The surface that this binder covers belongs to xylose isomerase from Stappiaceae, and the chain used here may be only one domain of it. The patch is mixed: aromatic and other nonpolar side chains sit among acids, bases and glycines, contributed partly by helix and mostly by loops. The binder is a nanobody, a single antibody domain that reaches its target mainly through three loops, CDR1, CDR2 and CDR3. Residues in both chains are numbered sequentially along the sequences shown, not by an antibody scheme.

Target sequence: MQDIISIQLYSLRDYGNLARQLETLASIGFNHVETIGSHLANAAETRSLLDQHGMTAPSGHVGLADLRERFDWVADQAAAIGISQLYMPAVPPGEREGMPADYWRKLGVELGEMAVRLKSRNIDLGYHNHHWELFPCADGAIPFDLLIEASAGSPLTIEADLAWLVRGGADPLAWMAKHKDRLSAIHVKDIAPQGENLDEDGWANVGAGTLDWPALHEAARSHGVRLMVLEHDKPADAAAFARQSYAYLTGLSGEAAKTSRSA

Starting nanobody: QVQLVESGGGLVQAGGSLRLSCAASGSISSINEMGWYRQAPGKQRDFLAVIFIGGSTSYADSVKGRFTISRDNAKNTAYLQMNSLKVEDTAVYYCAAFSESSPPGLYWGQGTQVTVSS

This is the structural model for those sequences.
Amino acid sequence: MQDIISIQLYSLRDYGNLARQLETLASIGFNHVETIGSHLANAAETRSLLDQHGMTAPSGHVGLADLRERFDWVADQAAAIGISQLYMPAVPPGEREGMPADYWRKLGVELGEMAVRLKSRNIDLGYHNHHWELFPCADGAIPFDLLIEASAGSPLTIEADLAWLVRGGADPLAWMAKHKDRLSAIHVKDIAPQGENLDEDGWANVGAGTLDWPALHEAARSHGVRLMVLEHDKPADAAAFARQSYAYLTGLSGEAAKTSRSA
Amino acid sequence: QVQLVESGGGLVQAGGSLRLSCAASGSISSINEMGWYRQAPGKQRDFLAVIFIGGSTSYADSVKGRFTISRDNAKNTAYLQMNSLKVEDTAVYYCAAFSESSPPGLYWGQGTQVTVSS
């Protein structure tokens, strides 16, 4: 099965408007994008622009407040765009660090219940991590583990951000193996060598950083992941990021296709 | 192994301004992000602002427009400029830093008291 190579549009937030962003991504060769909340809020326009460029949005990010307060509206907007996988990427900033273990258990239960409800709308709901989910609670429990455990038995999935796992002190290969039954997508990001790309928050274009993406890509595929979403949180040149990272990831996907046919 | 020292707290009249500093020292080969939090008596610690090494920022809604976070990477120091202070801003203000050093982790300062009088 071929990889679905996508890009998180947050990476291009400072690169013109949505029409300009999609025009550029189409010229590079992208067929898929991942939306953000502003696109979800403007579903008809977002869908029209995607259609104009022959592109789709298999996934989108959605805020926790919208899921809680405007659940049916979220489902309607996602369906209008054609999103089949929604990911909740961040708790509110005041709830990231220093929360008790019970906070994360309750969140896992809540998101698991929302995942059941969204499944009836033909939408999969998942969680997208950063690094803060790896900072131990006062009792030593790991927020991410608590959320995953508390959502057990629900259809809640994970879009694993492997670079954020690294920044949080986790081994992304071990993490993926441990949670493989929950994985539905990964974010493909890279980290510059220490002290480099400081104007870009230490991020790098994919393939130009320190992460072993050949190994990470193969591991994700071995666990059944096919949705591969490129991201850079602060690219100095968003178009160059998209072009370089697309070329790198398509190279990895091409090698995996040859290996699968040869095996 | 990372140590954080806050300074610049004190007593200020409502409507006034204060500038807090947080200097990091110790094993600080790379501090990826620094942030400010506060805790009023009997309340939970509240997030205020965070700044990444490249200058990206995020703010709590309660302080957006009034507080500005900045950093000096050469000094491993973050600043919180607090304007239009209100009595409800009275709290102990804590600096936090995420270090990518071994072990990676979140480090906290001792706190500095800010008291806003009416």

All structures and outcomes described here were computed; none has been tested at the bench, so each effect is a prediction.

In the starting model, CDR1 and CDR2 lay over the target's W164, Q194, L198, D201 and K234. There the binder's I53 packed against L198 and D201, and the backbone of G54 hydrogen-bonded to L198, D201 and K234. CDR3 covered the target's H131, F135, R167 and G169, with F98 against the first three and E100 in a salt bridge with R167. Framework residue F47 rested on the target's P93 and G94.

Step 1 was the substitution L106Y, near the end of CDR3. Relative to the starting design, it was predicted to make the interaction with the target far stronger, and it was carried forward. L106 had packed on the target's E97 and F135; Y106 kept both contacts and added a hydrogen bond to E97. Tyrosine probably suited this spot because it is both aromatic and polar, facing a phenylalanine and an acid. Hydrogen bonds from N32, S56 and the G54 backbone to R167, D201 and L198 disappeared from the model, evidently at a tolerable cost.

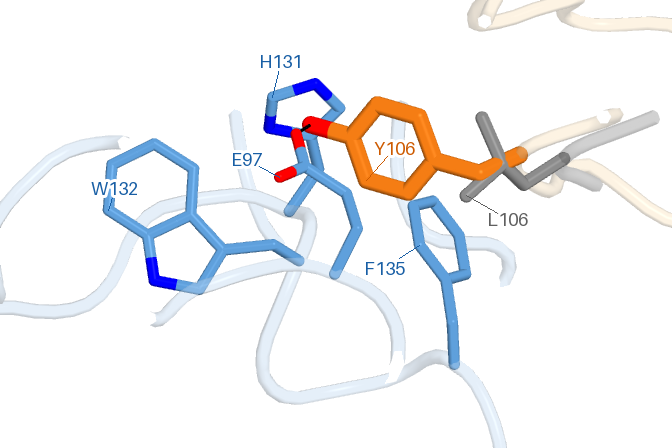
Close-up of L106Y, with the old side chain in gray, the new one in orange and the target's E97, H131, W132 and F135 in blue. The close-ups each come from a single predicted structure, whose polar contacts are dashed; the discussion ignores those that don't recur across predictions.

Step 2 was the substitution P104D, also in CDR3. With it, the interface was predicted to become far weaker, so the working design stayed as it was. P104 had packed on the target's F135, G168 and G169. The model gave no reliable placement for D104, so its contacts cannot be read. A likely reason is that a short, charged side chain could not replace proline's nonpolar packing.

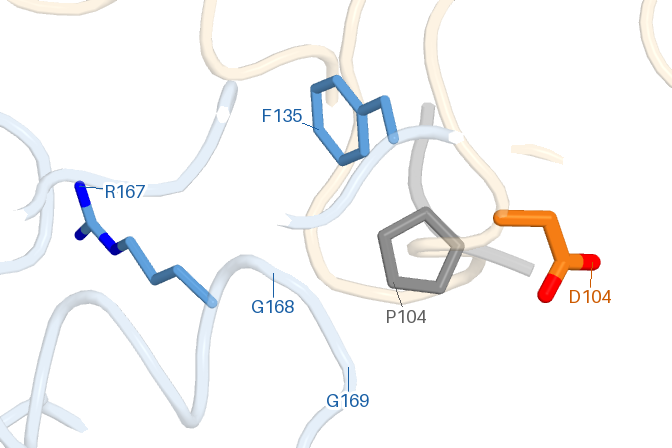
Close-up of P104D beside the target's F135, R167, G168 and G169.

Step 3 was the substitution F98Y, in CDR3. Benchmarked against the working design, the variant ranked lower for predicted binding and was set aside. F98 had packed on the target's H131 and F135. Y98 kept those contacts, touched R167 and hydrogen-bonded to its backbone, while P104 lost its contact with G168. The contacts do not explain the drop: most of the local changes look favorable.

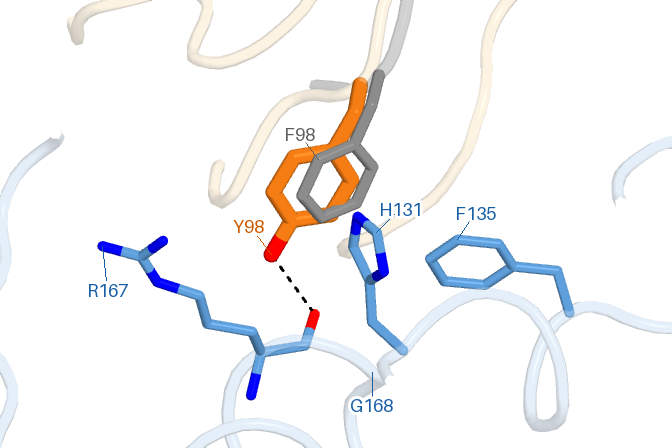
Close-up of F98Y beside the target's H131, F135, R167 and G168.

Step 4 paired N32F in CDR1 with F52Y in CDR2. Relative to the working design, the pair was predicted to make the interaction neither stronger nor weaker, and it was not adopted. N32 had only grazed R167, whereas F32 packed on the target's W164, R167 and D201. Y52, like F52 before it, made only marginal contact, now with R96 as well as D201. Extra aromatic surface at 32 brought no predicted net gain, though the two effects cannot be separated.

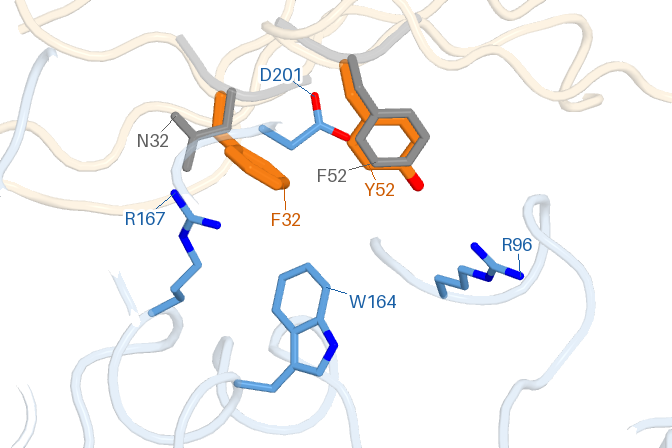
Close-up of N32F and F52Y beside the target's R96, W164, R167 and D201.

Step 5 paired I53N in CDR2 with F98D in CDR3. The interface was predicted to become far weaker, and the working design was kept. I53 had packed on the target's L198 and D201, and F98 on H131 and F135; neither replacement could be placed with confidence. Losing nonpolar surface at two places at once may be the reason, but the pair does not show which loss mattered more.

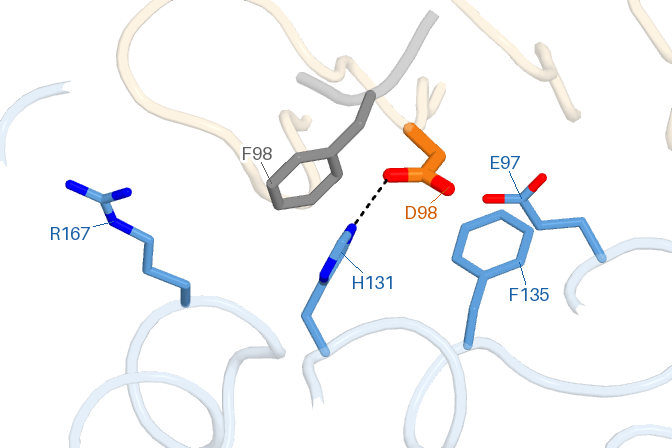
Close-up of F98D beside the target's E97, H131, F135 and R167.

Step 6 paired G54P in CDR2 with G105L in CDR3. Benchmarked against the working design, this variant ranked far lower for predicted binding and was dropped. The backbone of G54 had hydrogen-bonded to the target's D201 and K234, while G105 made only slight contact with F135. The variant had no dependable pose. Proline cannot donate a backbone hydrogen bond and is rigid, which may have disturbed position 54, but G105L could also have contributed.

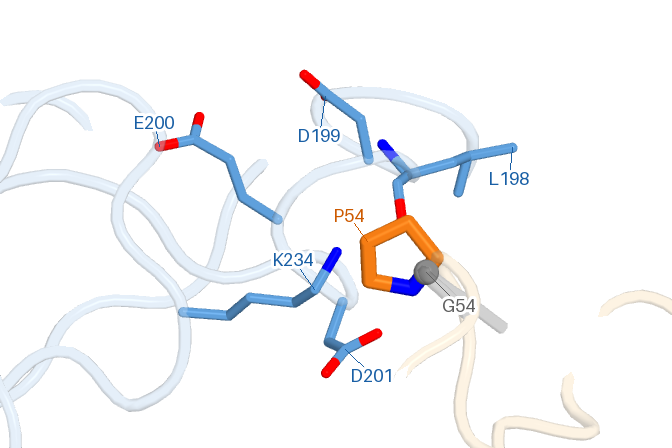
Close-up of G54P, laid onto the earlier design's pose, beside the target's L198, D199, E200, D201 and K234.

Step 7 was the substitution Y106N, in CDR3. Relative to the working design, it was predicted to make the interaction far weaker, and Y106 stayed. That tyrosine had packed on the target's E97 and F135 and hydrogen-bonded to E97. N106 had no trustworthy placement. Asparagine is polar but small and not aromatic, so it probably could not cover F135 as tyrosine did.

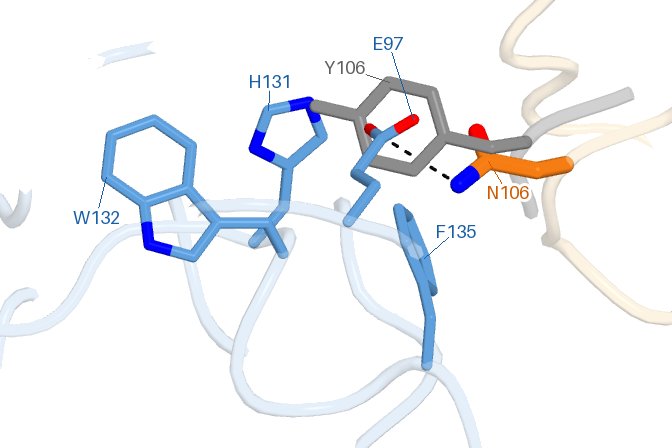
Close-up of Y106N beside the target's E97, H131, W132 and F135.

Step 8 paired E100V with P104R, both in CDR3. With them, the interface was predicted to become stronger, and both were carried forward. E100 had packed on the target's R167 and formed a salt bridge with it; V100 kept only the packing. P104 had packed on F135, G168 and G169, whereas R104 lightly touched F135 and P136. Elsewhere, G54 regained its backbone bond to L198, P103 packed on G169, and Y37 lost its hydrogen bond to E97. These contacts do not clearly account for the gain, and neither substitution can claim it alone.

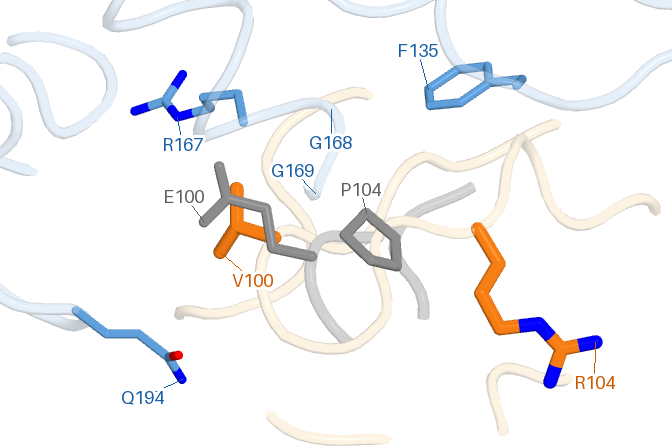
Close-up of P104R and E100V beside the target's F135, R167, G168, G169 and Q194.

Step 9 paired S56R in CDR2 with F98L in CDR3. Benchmarked against the working design, the variant ranked far lower for predicted binding and was not kept. S56 had packed on the target's K234, and F98 on H131 and F135; both new side chains lacked a confident position. One plausible problem is arginine's positive charge arriving beside the positively charged K234, though F98L may share the blame.

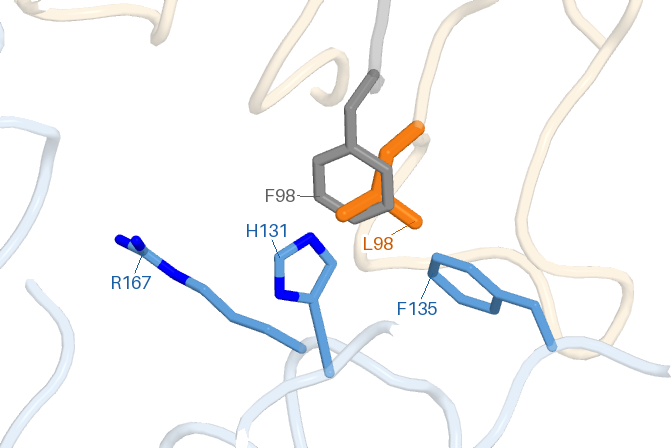
Close-up of F98L beside the target's H131, F135 and R167.

Step 10 paired F52Y with G54L, both in CDR2. Relative to the working design, the pair was predicted to make the interaction far weaker, and it was rejected. F52 had packed on the target's D201, while the G54 backbone bonded to L198, D201 and K234. No reliable pose emerged. Leucine's bulk where glycine had none is a reasonable suspect, but the pair does not prove it.

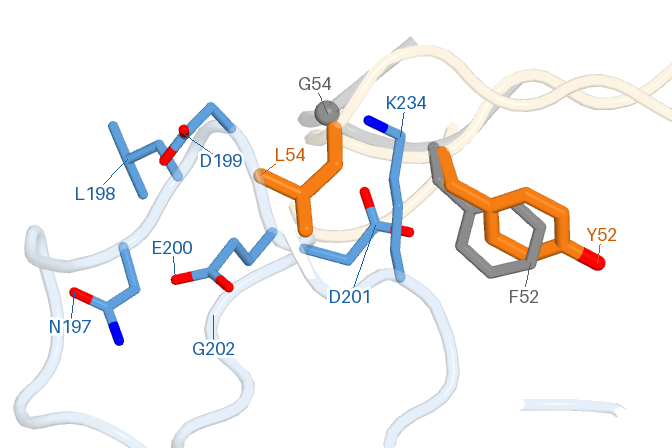
Close-up of G54L and F52Y, laid onto the earlier design's pose, beside the target's N197, L198, D199, E200, D201, G202 and K234.

Step 11 was the substitution S56K, in CDR2. With it, the interface was predicted to become far weaker, so S56 remained. The serine had packed on the target's K234; K56 instead hydrogen-bonded to the target's Y10, and N32 lost its bond to the backbone of D201. Repulsion between two positive charges, K56 and K234, probably outweighed the new bond.

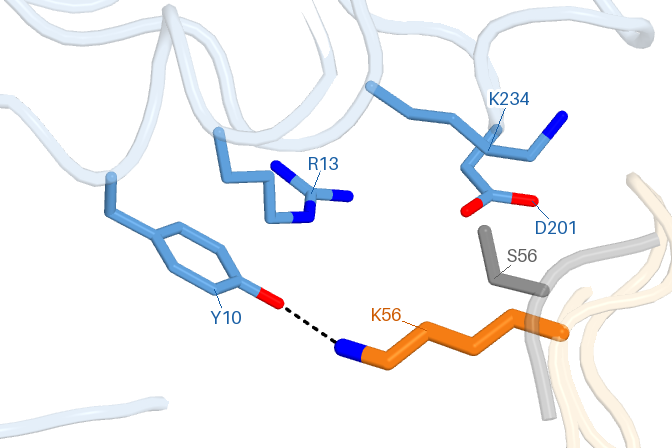
Close-up of S56K beside the target's Y10, R13, D201 and K234.

Step 12 paired G54R in CDR2 with R104V in CDR3. Benchmarked against the working design, this variant ranked far lower for predicted binding and went no further. G54 had held its backbone bonds to the target's L198, D201 and K234, while R104 only brushed F135 and P136. The model could not settle either new side chain. Arginine's size at 54 may have been the main obstacle, but the effect of R104V is not isolated.

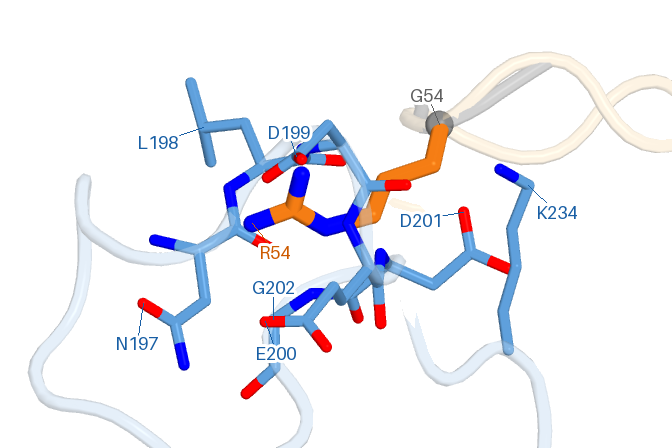
Close-up of G54R, laid onto the earlier design's pose, beside the target's N197, L198, D199, E200, D201, G202 and K234.

Step 13 paired S27G in CDR1 with F98Q in CDR3. Relative to the working design, the pair was predicted to make the interaction stronger, and both substitutions were carried forward. S27 had scarcely met the target's Q194, and G27 made no steady contact. F98 had packed on H131 and F135; Q98 kept F135 and gained a hydrogen bond to the backbone of R167. F52 moved its packing from D201 to W164, and S56 lost contact with K234. Q98's mix of packing and polarity may have helped, but this pair alone does not settle the credit.

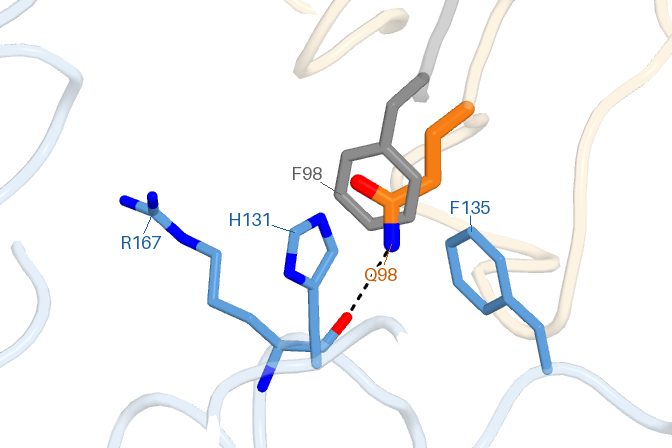
Close-up of F98Q beside the target's H131, F135 and R167.

Step 14 was the substitution G54Y, in CDR2. With it, the interface was predicted to become far weaker, and G54 was retained. Its backbone had bonded to the target's L198, D201 and K234, and Y54 had no confident placement. As a single change, this is cleaner evidence that a large side chain does not fit here.

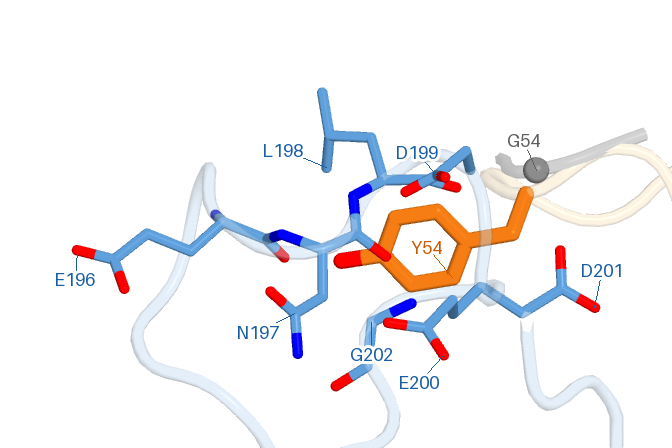
Close-up of G54Y, laid onto the earlier design's pose, beside the target's E196, N197, L198, D199, E200, D201 and G202.

Step 15 paired S29R in CDR1 with R104K in CDR3. Benchmarked against the working design, the variant ranked far lower for predicted binding and was discarded. The S29 backbone had bonded to the target's Q194, and the R104 side chain, now better engaged, to the backbone of G168 and G169. Neither replacement had a dependable pose. Lysine keeps arginine's charge but has fewer hydrogen-bonding groups, which may matter; S29R could equally be responsible.

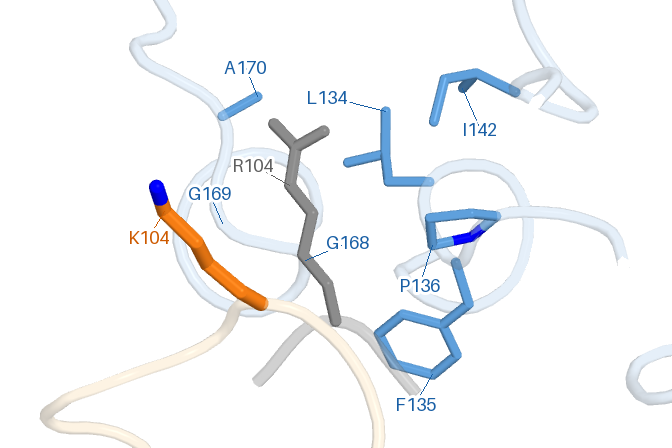
Close-up of R104K beside the target's L134, F135, P136, I142, G168, G169 and A170.

Step 16 paired I53Y with S58I, both in CDR2. Relative to the working design, the pair was predicted to make the interaction far weaker, and it was left out. I53 had packed on the target's L198 and D201, while S58 was at most a light neighbor of P93. No reliable pose was found. Tyrosine may be too large for isoleucine's place, though S58I clouds that reading.

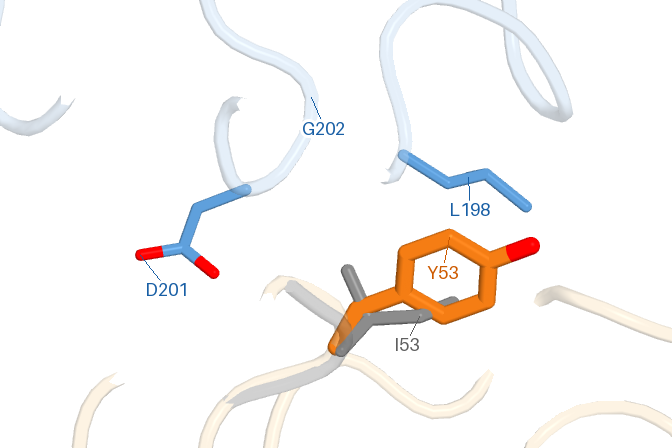
Close-up of I53Y, laid onto the earlier design's pose, beside the target's L198, D201 and G202.

Step 17 was the substitution Q98F, in CDR3. With it, the interface was predicted to become far weaker, so Q98 stayed. F98 packed on the target's H131 as well as F135 but lost the hydrogen bond to the backbone of R167, and F52 lost W164. That bond probably helps Q98, but it cannot be the whole story, since Y98 made it too and still ranked lower in an earlier design.

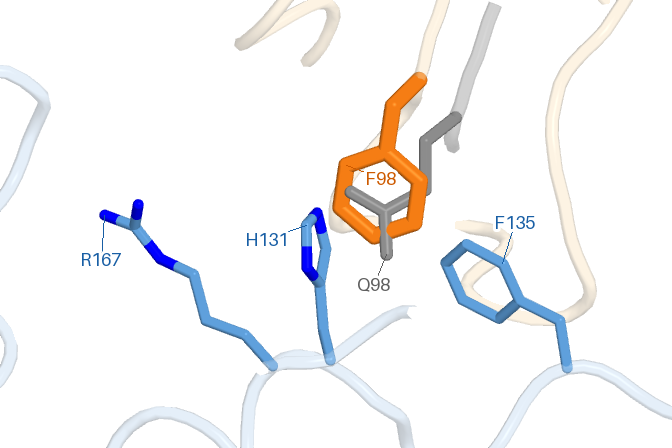
Close-up of Q98F beside the target's H131, F135 and R167.

The best design overall was the one reached at step 13, predicted to bind far more strongly than the start. It carries S27G, F98Q, E100V, P104R and L106Y.

Best design: QVQLVESGGGLVQAGGSLRLSCAASGGISSINEMGWYRQAPGKQRDFLAVIFIGGSTSYADSVKGRFTISRDNAKNTAYLQMNSLKVEDTAVYYCAAQSVSSPRGYYWGQGTQVTVSS

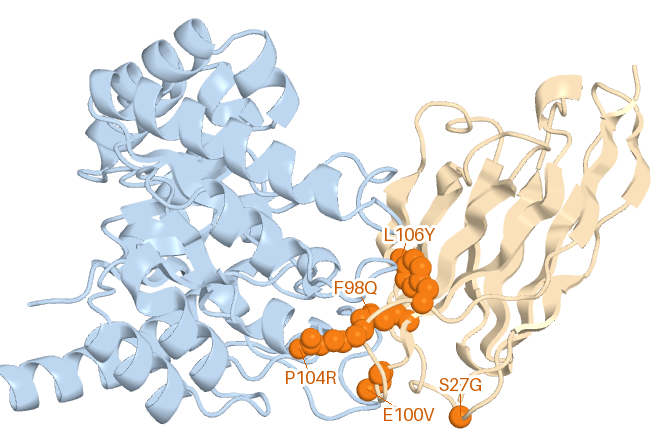
The whole final complex, with the target in pale blue, the binder in pale orange and the side chains that differ from the start as orange spheres.

For this target, the predictions favor a CDR3 that pairs aromatic packing with well-placed polar groups. Position 106 should be tyrosine, against E97 and F135; leucine and asparagine both ranked far lower. Position 98 favors glutamine, which packs on F135 and bonds to the backbone of R167; returning to phenylalanine cost much in the final design. Arginine at 104 can reach the backbone of G168 and G169, and valine at 100 accompanied it, but their separate contributions are unknown. Aspartate at 104 is best avoided.

In CDR2, position 54 should stay glycine, its backbone bonded to L198, D201 and K234. Every larger residue tried there ranked far lower, and tyrosine did so alone. Position 56 favors small, uncharged serine, since lysine by itself was strongly unfavorable near K234. Isoleucine at 53 fits against L198 and D201, although its replacements were tested only in pairs. Extra aromatic surface at 32 and a hydroxyl at 52 brought no predicted benefit together. More contact is not always better: the predictions reward side chains whose size, charge and polarity match the patch they meet.